Side-chain substitutions in an antibody Fv against a PqqD family protein

The target is a PqqD family protein from an unclassified Microbacterium, possibly a single domain of it: MTGTAIPHRAEHVAWTAVDGCVYAVSPAGPTPFTVVELSETGSSVWMHIDGTAAVPSIVRRVADEWGVGTDDVAEGVRSFLRQLTDQHLVVWEATIPETSPPAPM

The starting Fv, with heavy and light chains each numbered sequentially: VH: EVQLVESGGGLVQPGGSLRLSCAASGFTLSLNVMHWVRQAPGKGLEWVASIDLFITKKYYADSVKGRFTISADTSKNTAYLQMNSLRAEDTAVYYCARDGDALQSPSGMAYWGQGTLVTVSS VL: DIQMTQSPSSLSASVGDRVTITCRASQSIGKYLAWYQQKPGKAPKLLIYSATSLQSGVPSRFSGSRSGTDFTLTISSLQPEDFATYYCQQEGSAYNPVHTFGQGTKVEIK

Backbone model:
Amino acid sequence: MTGTAIPHRAEHVAWTAVDGCVYAVSPAGPTPFTVVELSETGSSVWMHIDGTAAVPSIVRRVADEWGVGTDDVAEGVRSFLRQLTDQHLVVWEATIPETSPPAPM
Amino acid sequence: EVQLVESGGGLVQPGGSLRLSCAASGFTLSLNVMHWVRQAPGKGLEWVASIDLFITKKYYADSVKGRFTISADTSKNTAYLQMNSLRAEDTAVYYCARDGDALQSPSGMAYWGQGTLVTVSS
Amino acid sequence: DIQMTQSPSSLSASVGDRVTITCRASQSIGKYLAWYQQKPGKAPKLLIYSATSLQSGVPSRFSGSRSGTDFTLTISSLQPEDFATYYCQQEGSAYNPVHTFGQGTKVEIK
Repeated sequence: MTGTAIPHRAEHVAWTAVDGCVYAVSPAGPTPFTVVELSETGSSVWMHIDGTAAVPSIVRRVADEWGVGTDDVAEGVRSFLRQLTDQHLVVWEATIPETSPPAPM
Repeated sequence: EVQLVESGGGLVQPGGSLRLSCAASGFTLSLNVMHWVRQAPGKGLEWVASIDLFITKKYYADSVKGRFTISADTSKNTAYLQMNSLRAEDTAVYYCARDGDALQSPSGMAYWGQGTLVTVSS
Repeated sequence: DIQMTQSPSSLSASVGDRVTITCRASQSIGKYLAWYQQKPGKAPKLLIYSATSLQSGVPSRFSGSRSGTDFTLTISSLQPEDFATYYCQQEGSAYNPVHTFGQGTKVEIK
């Protein structure tokens, strides 16, 4: 893993935060038009997916928010980003290391 | 089907130790919050400890801090409660429970084991 | 710590009755309250989460409501299988990780 991969909230996802928890809905994915309620820790990850932060930056920010070390959350953050990707809530920009940076979406 | 099965309860003298296990099946322990909840005979439910596997953080009720340790071994799909310096007031049925997932889950304790009895007596 | 006070501690009712159980939090917990049913010798079963949301597989005669720090579980028409003890619980969170239970309400056949 290069550590430069940048996740984006998928363009078609509507979401809001209420009482520290994110509610999201997508017309796509395996359960279209179903409202997904993220846990508090999952919501923390979601709020740091701003289309500019790479995974190591997201890990650091989540670790700081919860007062834990980056090693304590790194696997949790990566696993959760995979779950969001499987649900079509997150998309990724590929990084081309030596010729150009990925285009932001 | 999601199942949680507690084991390791028994009779123990005050000051003794016991380790409870909570074997999970029908799902893989990963981003869950796992809980231990106890119920003294004829009494209500009391939360004991939780482990948040997402952020690797553990939480304890004041009554058990310093004496009990919650843990999990994801390779064995099992959560544990190590109970040290046991007292008569720790006598209870101990349940393990799971919240929902980080996605599309109820926020309460949706899944419970059958419980295992711990008796602390001379 | 937040205290959860249930009332009544017990009640007697007949099949078909409307039953109301209340739970008061000693300070604000938002919507983060769950209701559980427990029968003798069995583990608790989640009925309601987030104050008003019905857990999957729970009959629609169960409902929850909230007014400030006062929470209510209602069984609209009591059935024979509903005789049990009911608990409310503050749903702990990663920010406030304490999961306080009320003392319970026993619903008995009249």

All structures and effects on binding described here are computed predictions, not measurements.

Computed against the starting design, heavy L103I/S105D is strongly negative for binding. Heavy Leu103 originally lies against the target's Val36, Leu38, Phe80 and Gln83, while heavy Ser105 grazes target Glu37. The variant cannot be placed reliably, so its contacts are unknown. Branching next to the backbone at 103 and an acid beside Glu37 are both plausible liabilities.

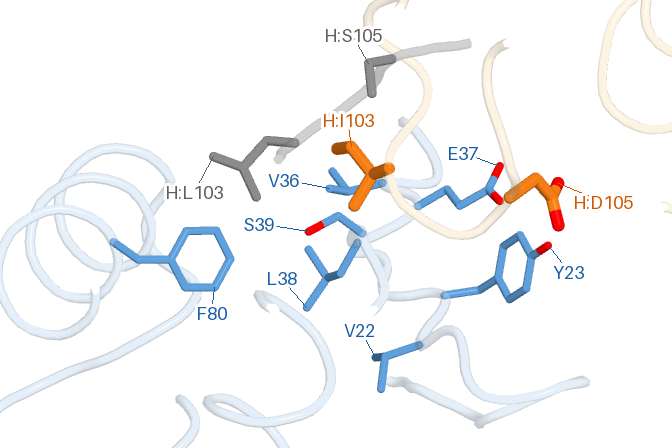
Heavy L103I/S105D is overlaid on the earlier pose near target Glu37, Leu38 and Phe80, with old side chains gray, new ones orange and target residues blue. Here and below, any dashes link polar atoms that lie close in one sampled model; the discussion ignores those that don't recur across predictions.

In simulations of the complex, heavy L31T/light S93Q is predicted to bind less favorably than the running best, still the starting design. The shorter heavy Thr31 keeps target Gly76 and Phe80 but loses Ser79. Light Gln93 gives up the serine's hydrogen bond to target Glu40, and heavy Ile55 leaves target Thr41. Either the thinner packing or the missing bond could be responsible.

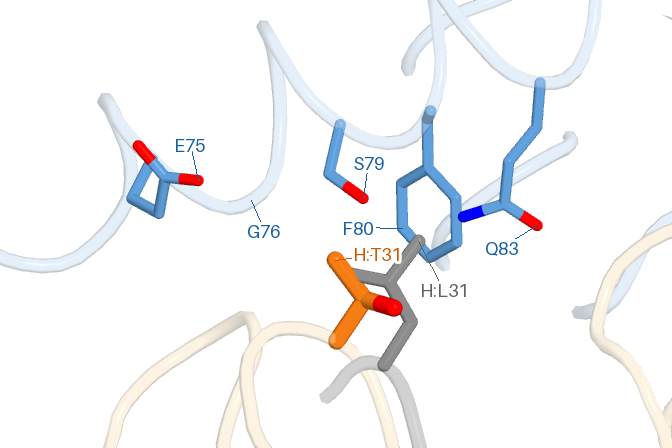
Heavy L31T is shown with target Gly76, Ser79 and Phe80.

Heavy L103F/Q104F with light E91Q/A94R, set against the running best, has a large predicted advantage. The pose shifts. Heavy Phe104, whose glutamine predecessor made a backbone bond to target Glu37, takes over the Val36, Leu38 and Phe80 patch from heavy Leu103. Heavy Phe103 now covers target Gly42, Gly76 and Phe80 and bonds through its backbone to Ser39. Glycines leave helix surfaces exposed, which probably suits a flat ring. Light Arg94 adds a salt bridge to target Glu65, while light 91 has no lasting contact before or after. The credit cannot be divided, and all four substitutions are carried forward.

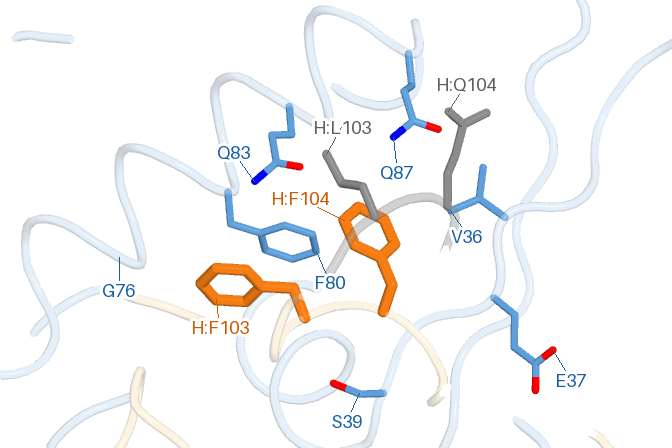
Heavy L103F/Q104F is shown near target Val36, Ser39, Gly76 and Phe80, with the old binder overlaid on the new pose.

For binding to the target, heavy F54Y/F103L is predicted to be highly detrimental. Heavy Tyr54 retains target Thr41 and Gly76 but loses Val45, Val73 and Val77, suggesting that a hydroxyl sits poorly among these valines. Heavy Leu103 keeps the backbone bonds to target Ser39 and the contact with Phe80, but leaves the glycines.

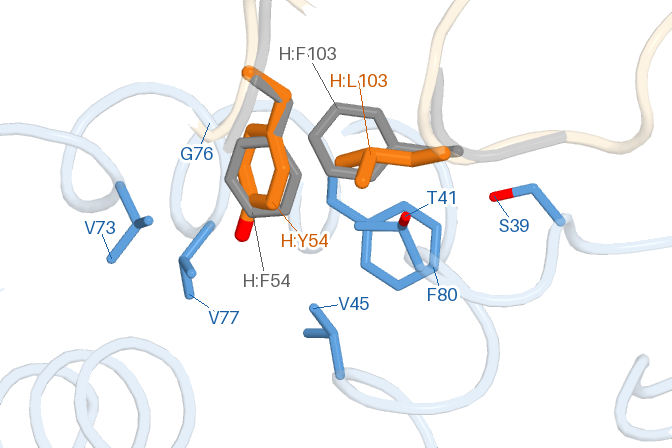
Heavy F54Y/F103L is shown with target Val45, Val73, Val77 and Phe80.

Compared with the running best, heavy F103G/light V98G computes as roughly flat for binding. Heavy Gly103 loses all of the ring's packing yet keeps the bonds to target Ser39, which need no side chain. Meanwhile heavy Phe54 gains target Phe80, heavy Ile55 gains Val73 and heavy Leu31 gains Ser79, so neighbors may compensate. Light 98 stays clear of the target, and neither substitution is kept.

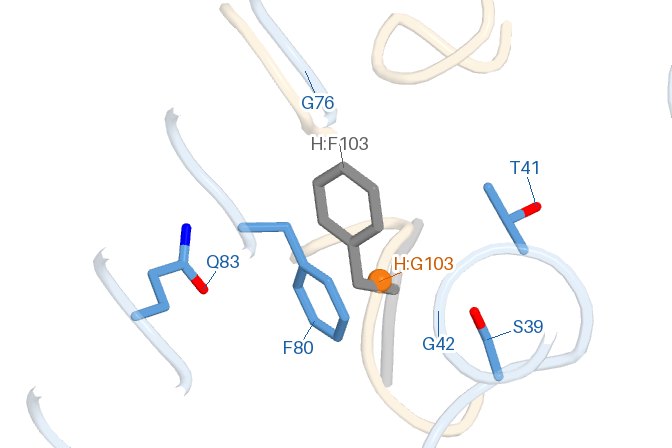
Heavy F103G is shown with target Ser39, Gly42, Gly76 and Phe80.

Simulated with the target, heavy L31Y/F103D with light K31T/Y95N is expected to bind far less favorably than the running best. Heavy Tyr31 extends from target Gly76 to Glu75 and Ser79, but heavy Asp103 trades the ring's packing and the Ser39 bonds for a hydrogen bond to target Gln83. Light Thr31 loses the lysine's salt bridge to target Glu37, which also loses its bonds to light Tyr32 and heavy Ser105. Light 95 gives up only a faint contact. The stripping of partners from Ser39 and Glu37 is a likely cause.

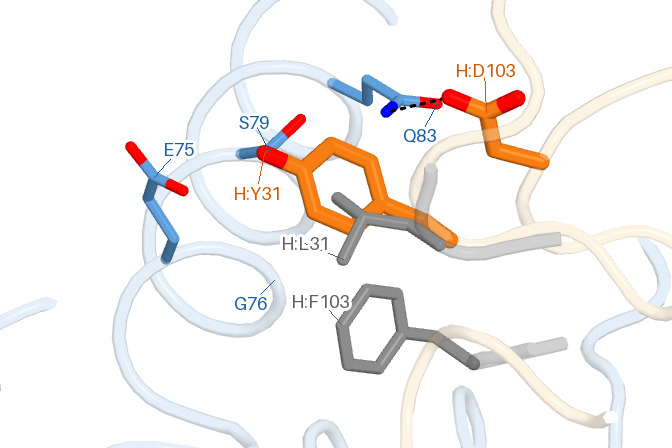
Heavy F103D/L31Y is shown near target Glu75, Gly76, Ser79 and Gln83, with the old binder overlaid on the new pose.

Between heavy D101E/light Y95K and the running best, the predicted advantage goes to the variant. Heavy Asp101 only brushes target Gln83, whereas glutamate, one methylene longer, reaches it with a hydrogen bond. Light 95 remains marginal to target Glu40, although a lysine may suit that acidic surface. Both substitutions are retained.

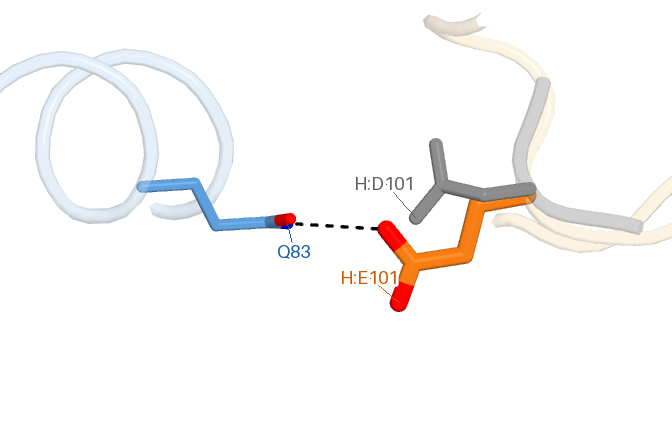
Heavy D101E is shown with target Gln83.

For modelled binding, heavy I55V/S105A is about neutral. Valine meets target Thr41 and Trp66 just as isoleucine does. Heavy Ala105 loses the serine's side-chain bond to target Glu37 but preserves the backbone bond and packing, so the hydroxyl appears dispensable. The running best is unchanged.

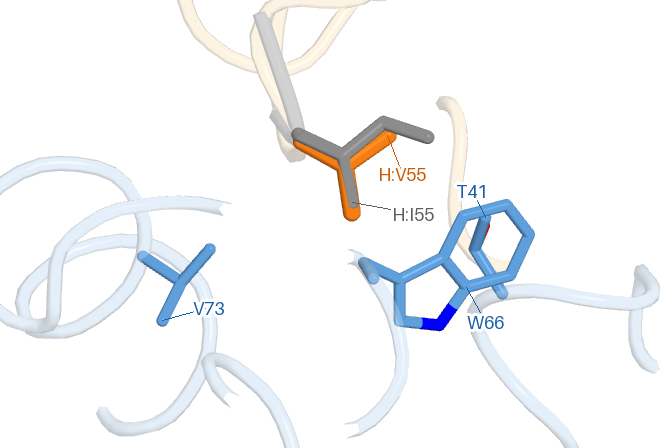
Heavy I55V is shown with target Thr41, Trp66 and Val73.

Computed against the running best, heavy F54K/I55D is negative for binding. The pose moves, and heavy Lys54 abandons the target's valines and Gly76 to lie along Glu40, Thr41 and Trp66. Heavy Asp55 finds no steady partner, and heavy Glu101 loses its bond to target Gln83. Charged groups are costly to remove from water and probably ill suited to this largely nonpolar patch.

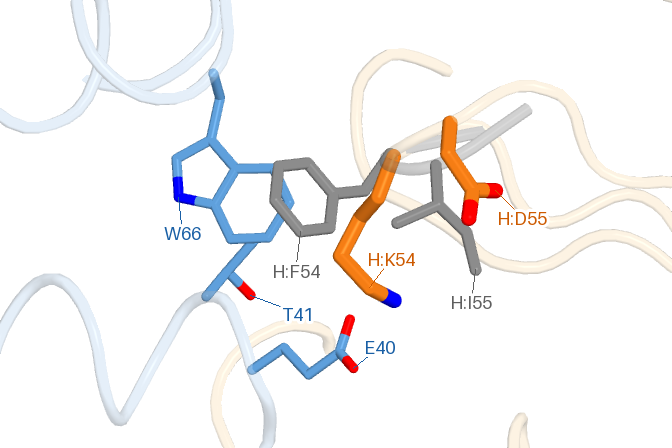
Heavy F54K/I55D is shown near target Glu40, Thr41 and Trp66, with the old binder overlaid on the new pose.

In simulations, heavy S105A/light R94L is predicted to bind more favorably than the running best. Light Leu94 gives up the arginine's salt bridge and hydrogen bond to target Glu65, but keeps its backbone bond to Glu40 and its packing against Glu40 and Trp66. Light Lys95 gains a backbone bond to Glu40, and heavy Ala105 again holds target Glu37 without a hydroxyl. Since S105A was part of a neutral pair earlier, leucine is the likelier contributor, perhaps as a better nonpolar partner for the tryptophan. Both substitutions are carried forward.

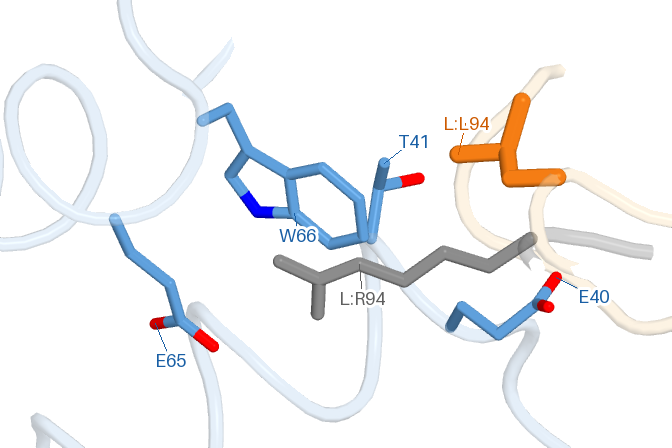
Light R94L is shown with target Glu40, Glu65 and Trp66.

Heavy K57Q/E101D/F103L/F104Q versus the running best gives a large predicted advantage to the running best. Three of these substitutions restore starting residues. Heavy Asp101 loses the bond to target Gln83, heavy Leu103 loses Ser39 and the glycines, and heavy Gln104 withdraws from Val36, Leu38 and Phe80. Heavy Gln57 settles against target Val68, which the lysine only skimmed, apparently small recompense for the loosened heavy CDR3.

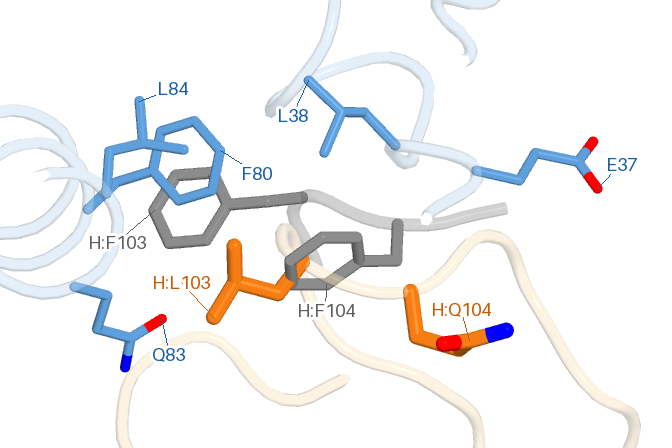
Heavy F103L/F104Q is shown near target Glu37, Leu38, Phe80 and Gln83, with the old binder overlaid on the new pose.

For binding, heavy I55T/F103D is expected to be severely detrimental. Heavy Thr55 keeps target Trp66 but loses Thr41, and heavy Asp103 makes no lasting contact. Heavy Phe104 picks up a backbone bond to target Ser39, but heavy Glu101 and Ala102 lose their bonds to target Gln83, Ser39 and Thr41. Both variants with aspartate at 103 fare badly, suggesting that a carboxylate beside target Phe80 unsettles the loop.

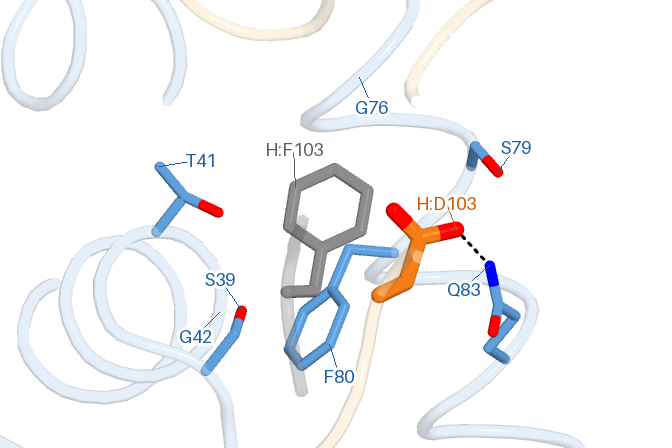
Heavy F103D is shown with target Ser39, Gly42, Gly76 and Phe80.

Relative to the running best, heavy I55N/F104V with light K31I/L94V computes as strongly negative for binding. No trustworthy pose emerges, so contacts cannot explain the result. The substitutions shrink or make polar the side chains covering target Trp66, Val36 and Leu38, and remove the lysine that bonds to target Tyr23 and Glu37.

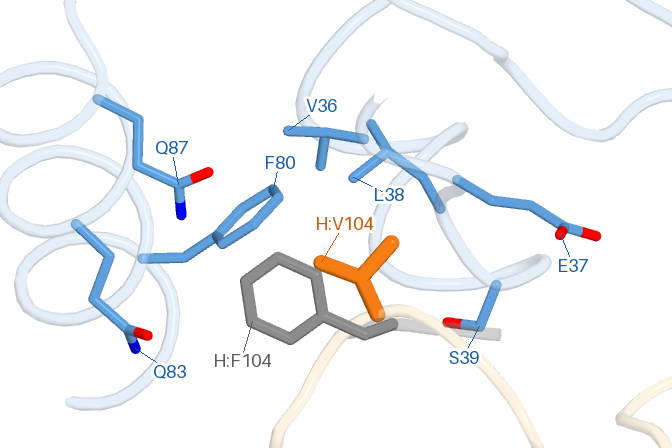
Heavy F104V is overlaid on the earlier pose near target Val36, Leu38 and Phe80.

In the simulated complex, heavy A102F/F103Y is predicted to bind much less favorably than the running best. Heavy Phe102 gains no packing and loses the alanine's backbone bond to target Thr41. Heavy Tyr103 still meets target Phe80 and the Ser39 backbone, but leaves Gly42 and Gly76. The added bulk may keep the loop from seating closely.

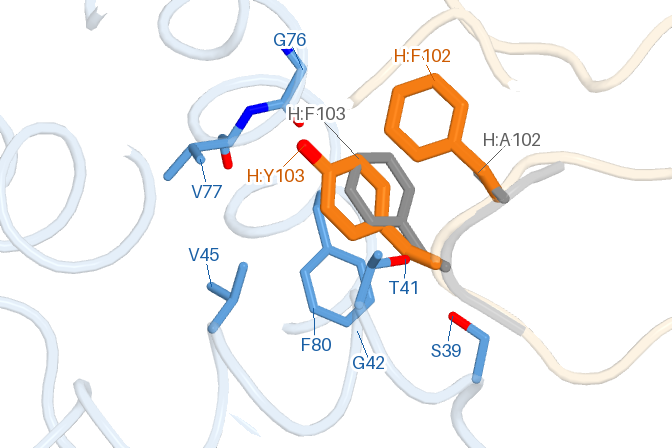
Heavy F103Y/A102F is shown with target Ser39, Thr41, Gly42 and Phe80.

Heavy F103N/F104H with light K31F/K95S, weighed against the running best, is at a large predicted disadvantage. Its placement is too uncertain to assign contacts. Polar residues replace the rings that covered target Phe80, and the lysines beside target Glu37 and Glu40 are gone, so several causes are possible.

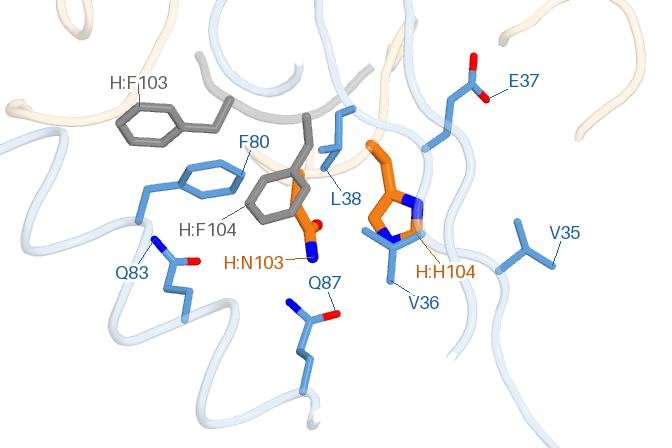
Heavy F103N/F104H is overlaid on the earlier pose near target Val36, Leu38, Phe80 and Gln83.

For predicted binding, heavy F103G/light L94R is detrimental. Heavy Gly103 again keeps the Ser39 bonds without the ring's packing, and heavy Phe54 again reaches target Phe80. Light Arg94 recovers target Glu65 but no longer lies against Glu40, while heavy Glu101 and Ala102 lose their bonds to target Gln83 and Thr41. Glycine was tolerated earlier, so the return to arginine may account for much of the decline.

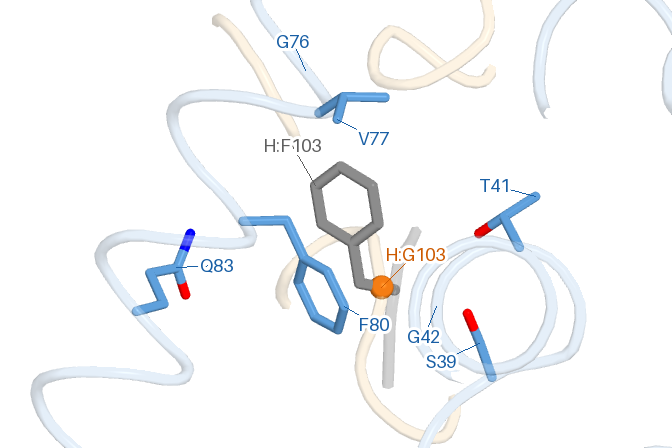
Heavy F103G is shown with target Ser39, Gly76, Phe80 and Gln83.

Computed against the running best, heavy I55F/F103N is negative for binding. Heavy Phe55 adds target Val68 and Val73 to the isoleucine's contacts, while heavy Phe54 loses Val73. Heavy Asn103 keeps the Ser39 bonds and adds bonds to target Thr41 and the Gly42 backbone, but leaves Gly76. The contacts do not readily explain the decline, though the new bonds may not repay the cost of taking an amide out of water.

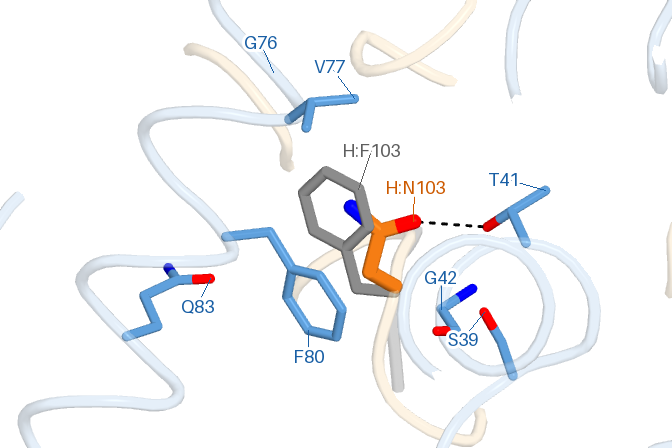
Heavy F103N is shown with target Ser39, Thr41, Gly42 and Phe80.

The best design overall carries heavy D101E/L103F/Q104F/S105A and light E91Q/A94L/Y95K. It has a confidently modelled interface and is predicted to bind far better than the start: VH: EVQLVESGGGLVQPGGSLRLSCAASGFTLSLNVMHWVRQAPGKGLEWVASIDLFITKKYYADSVKGRFTISADTSKNTAYLQMNSLRAEDTAVYYCARDGEAFFAPSGMAYWGQGTLVTVSS VL: DIQMTQSPSSLSASVGDRVTITCRASQSIGKYLAWYQQKPGKAPKLLIYSATSLQSGVPSRFSGSRSGTDFTLTISSLQPEDFATYYCQQQGSLKNPVHTFGQGTKVEIK

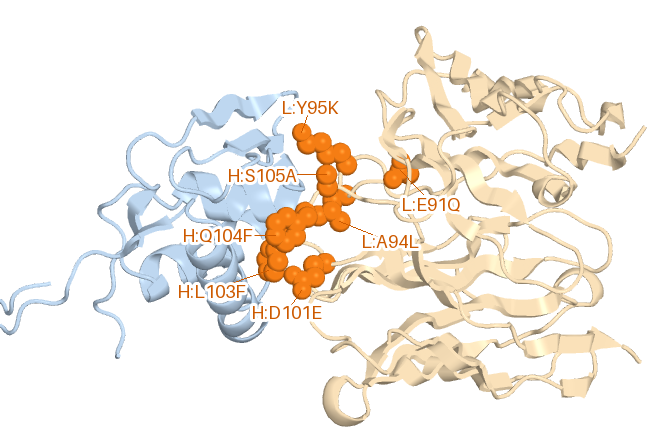
The final complex is shown with the target pale blue, the binder pale orange and side chains that differ from the start as orange spheres.

The predictions favor a heavy CDR3 that bonds through its backbone to target Glu37, Ser39 and Thr41 while covering the nonpolar surface around Phe80. That means phenylalanine at heavy 104 against target Val36 and Leu38, and phenylalanine at heavy 103 over the helix glycines, although glycine at 103 is tolerated in one setting. Small residues suit heavy 102 and 105, and glutamate at heavy 101 reaches target Gln83. Around this loop, the predictions favor phenylalanine at heavy 54 among the target's valines, and aliphatic side chains at heavy 55 and light 94 against Trp66. Light Lys31 and Tyr32 supply polar partners for target Glu37, as light Ser93 and the backbone of light 94 and 95 do for Glu40.

With the caution that every variant changes several residues, the predictions argue against charged or polar groups at heavy 54, 55 and 104, aspartate at heavy 103, extra bulk at heavy 102 and removal of light Lys31. In these models, an extra hydrogen bond or salt bridge does not reliably make up for lost nonpolar packing.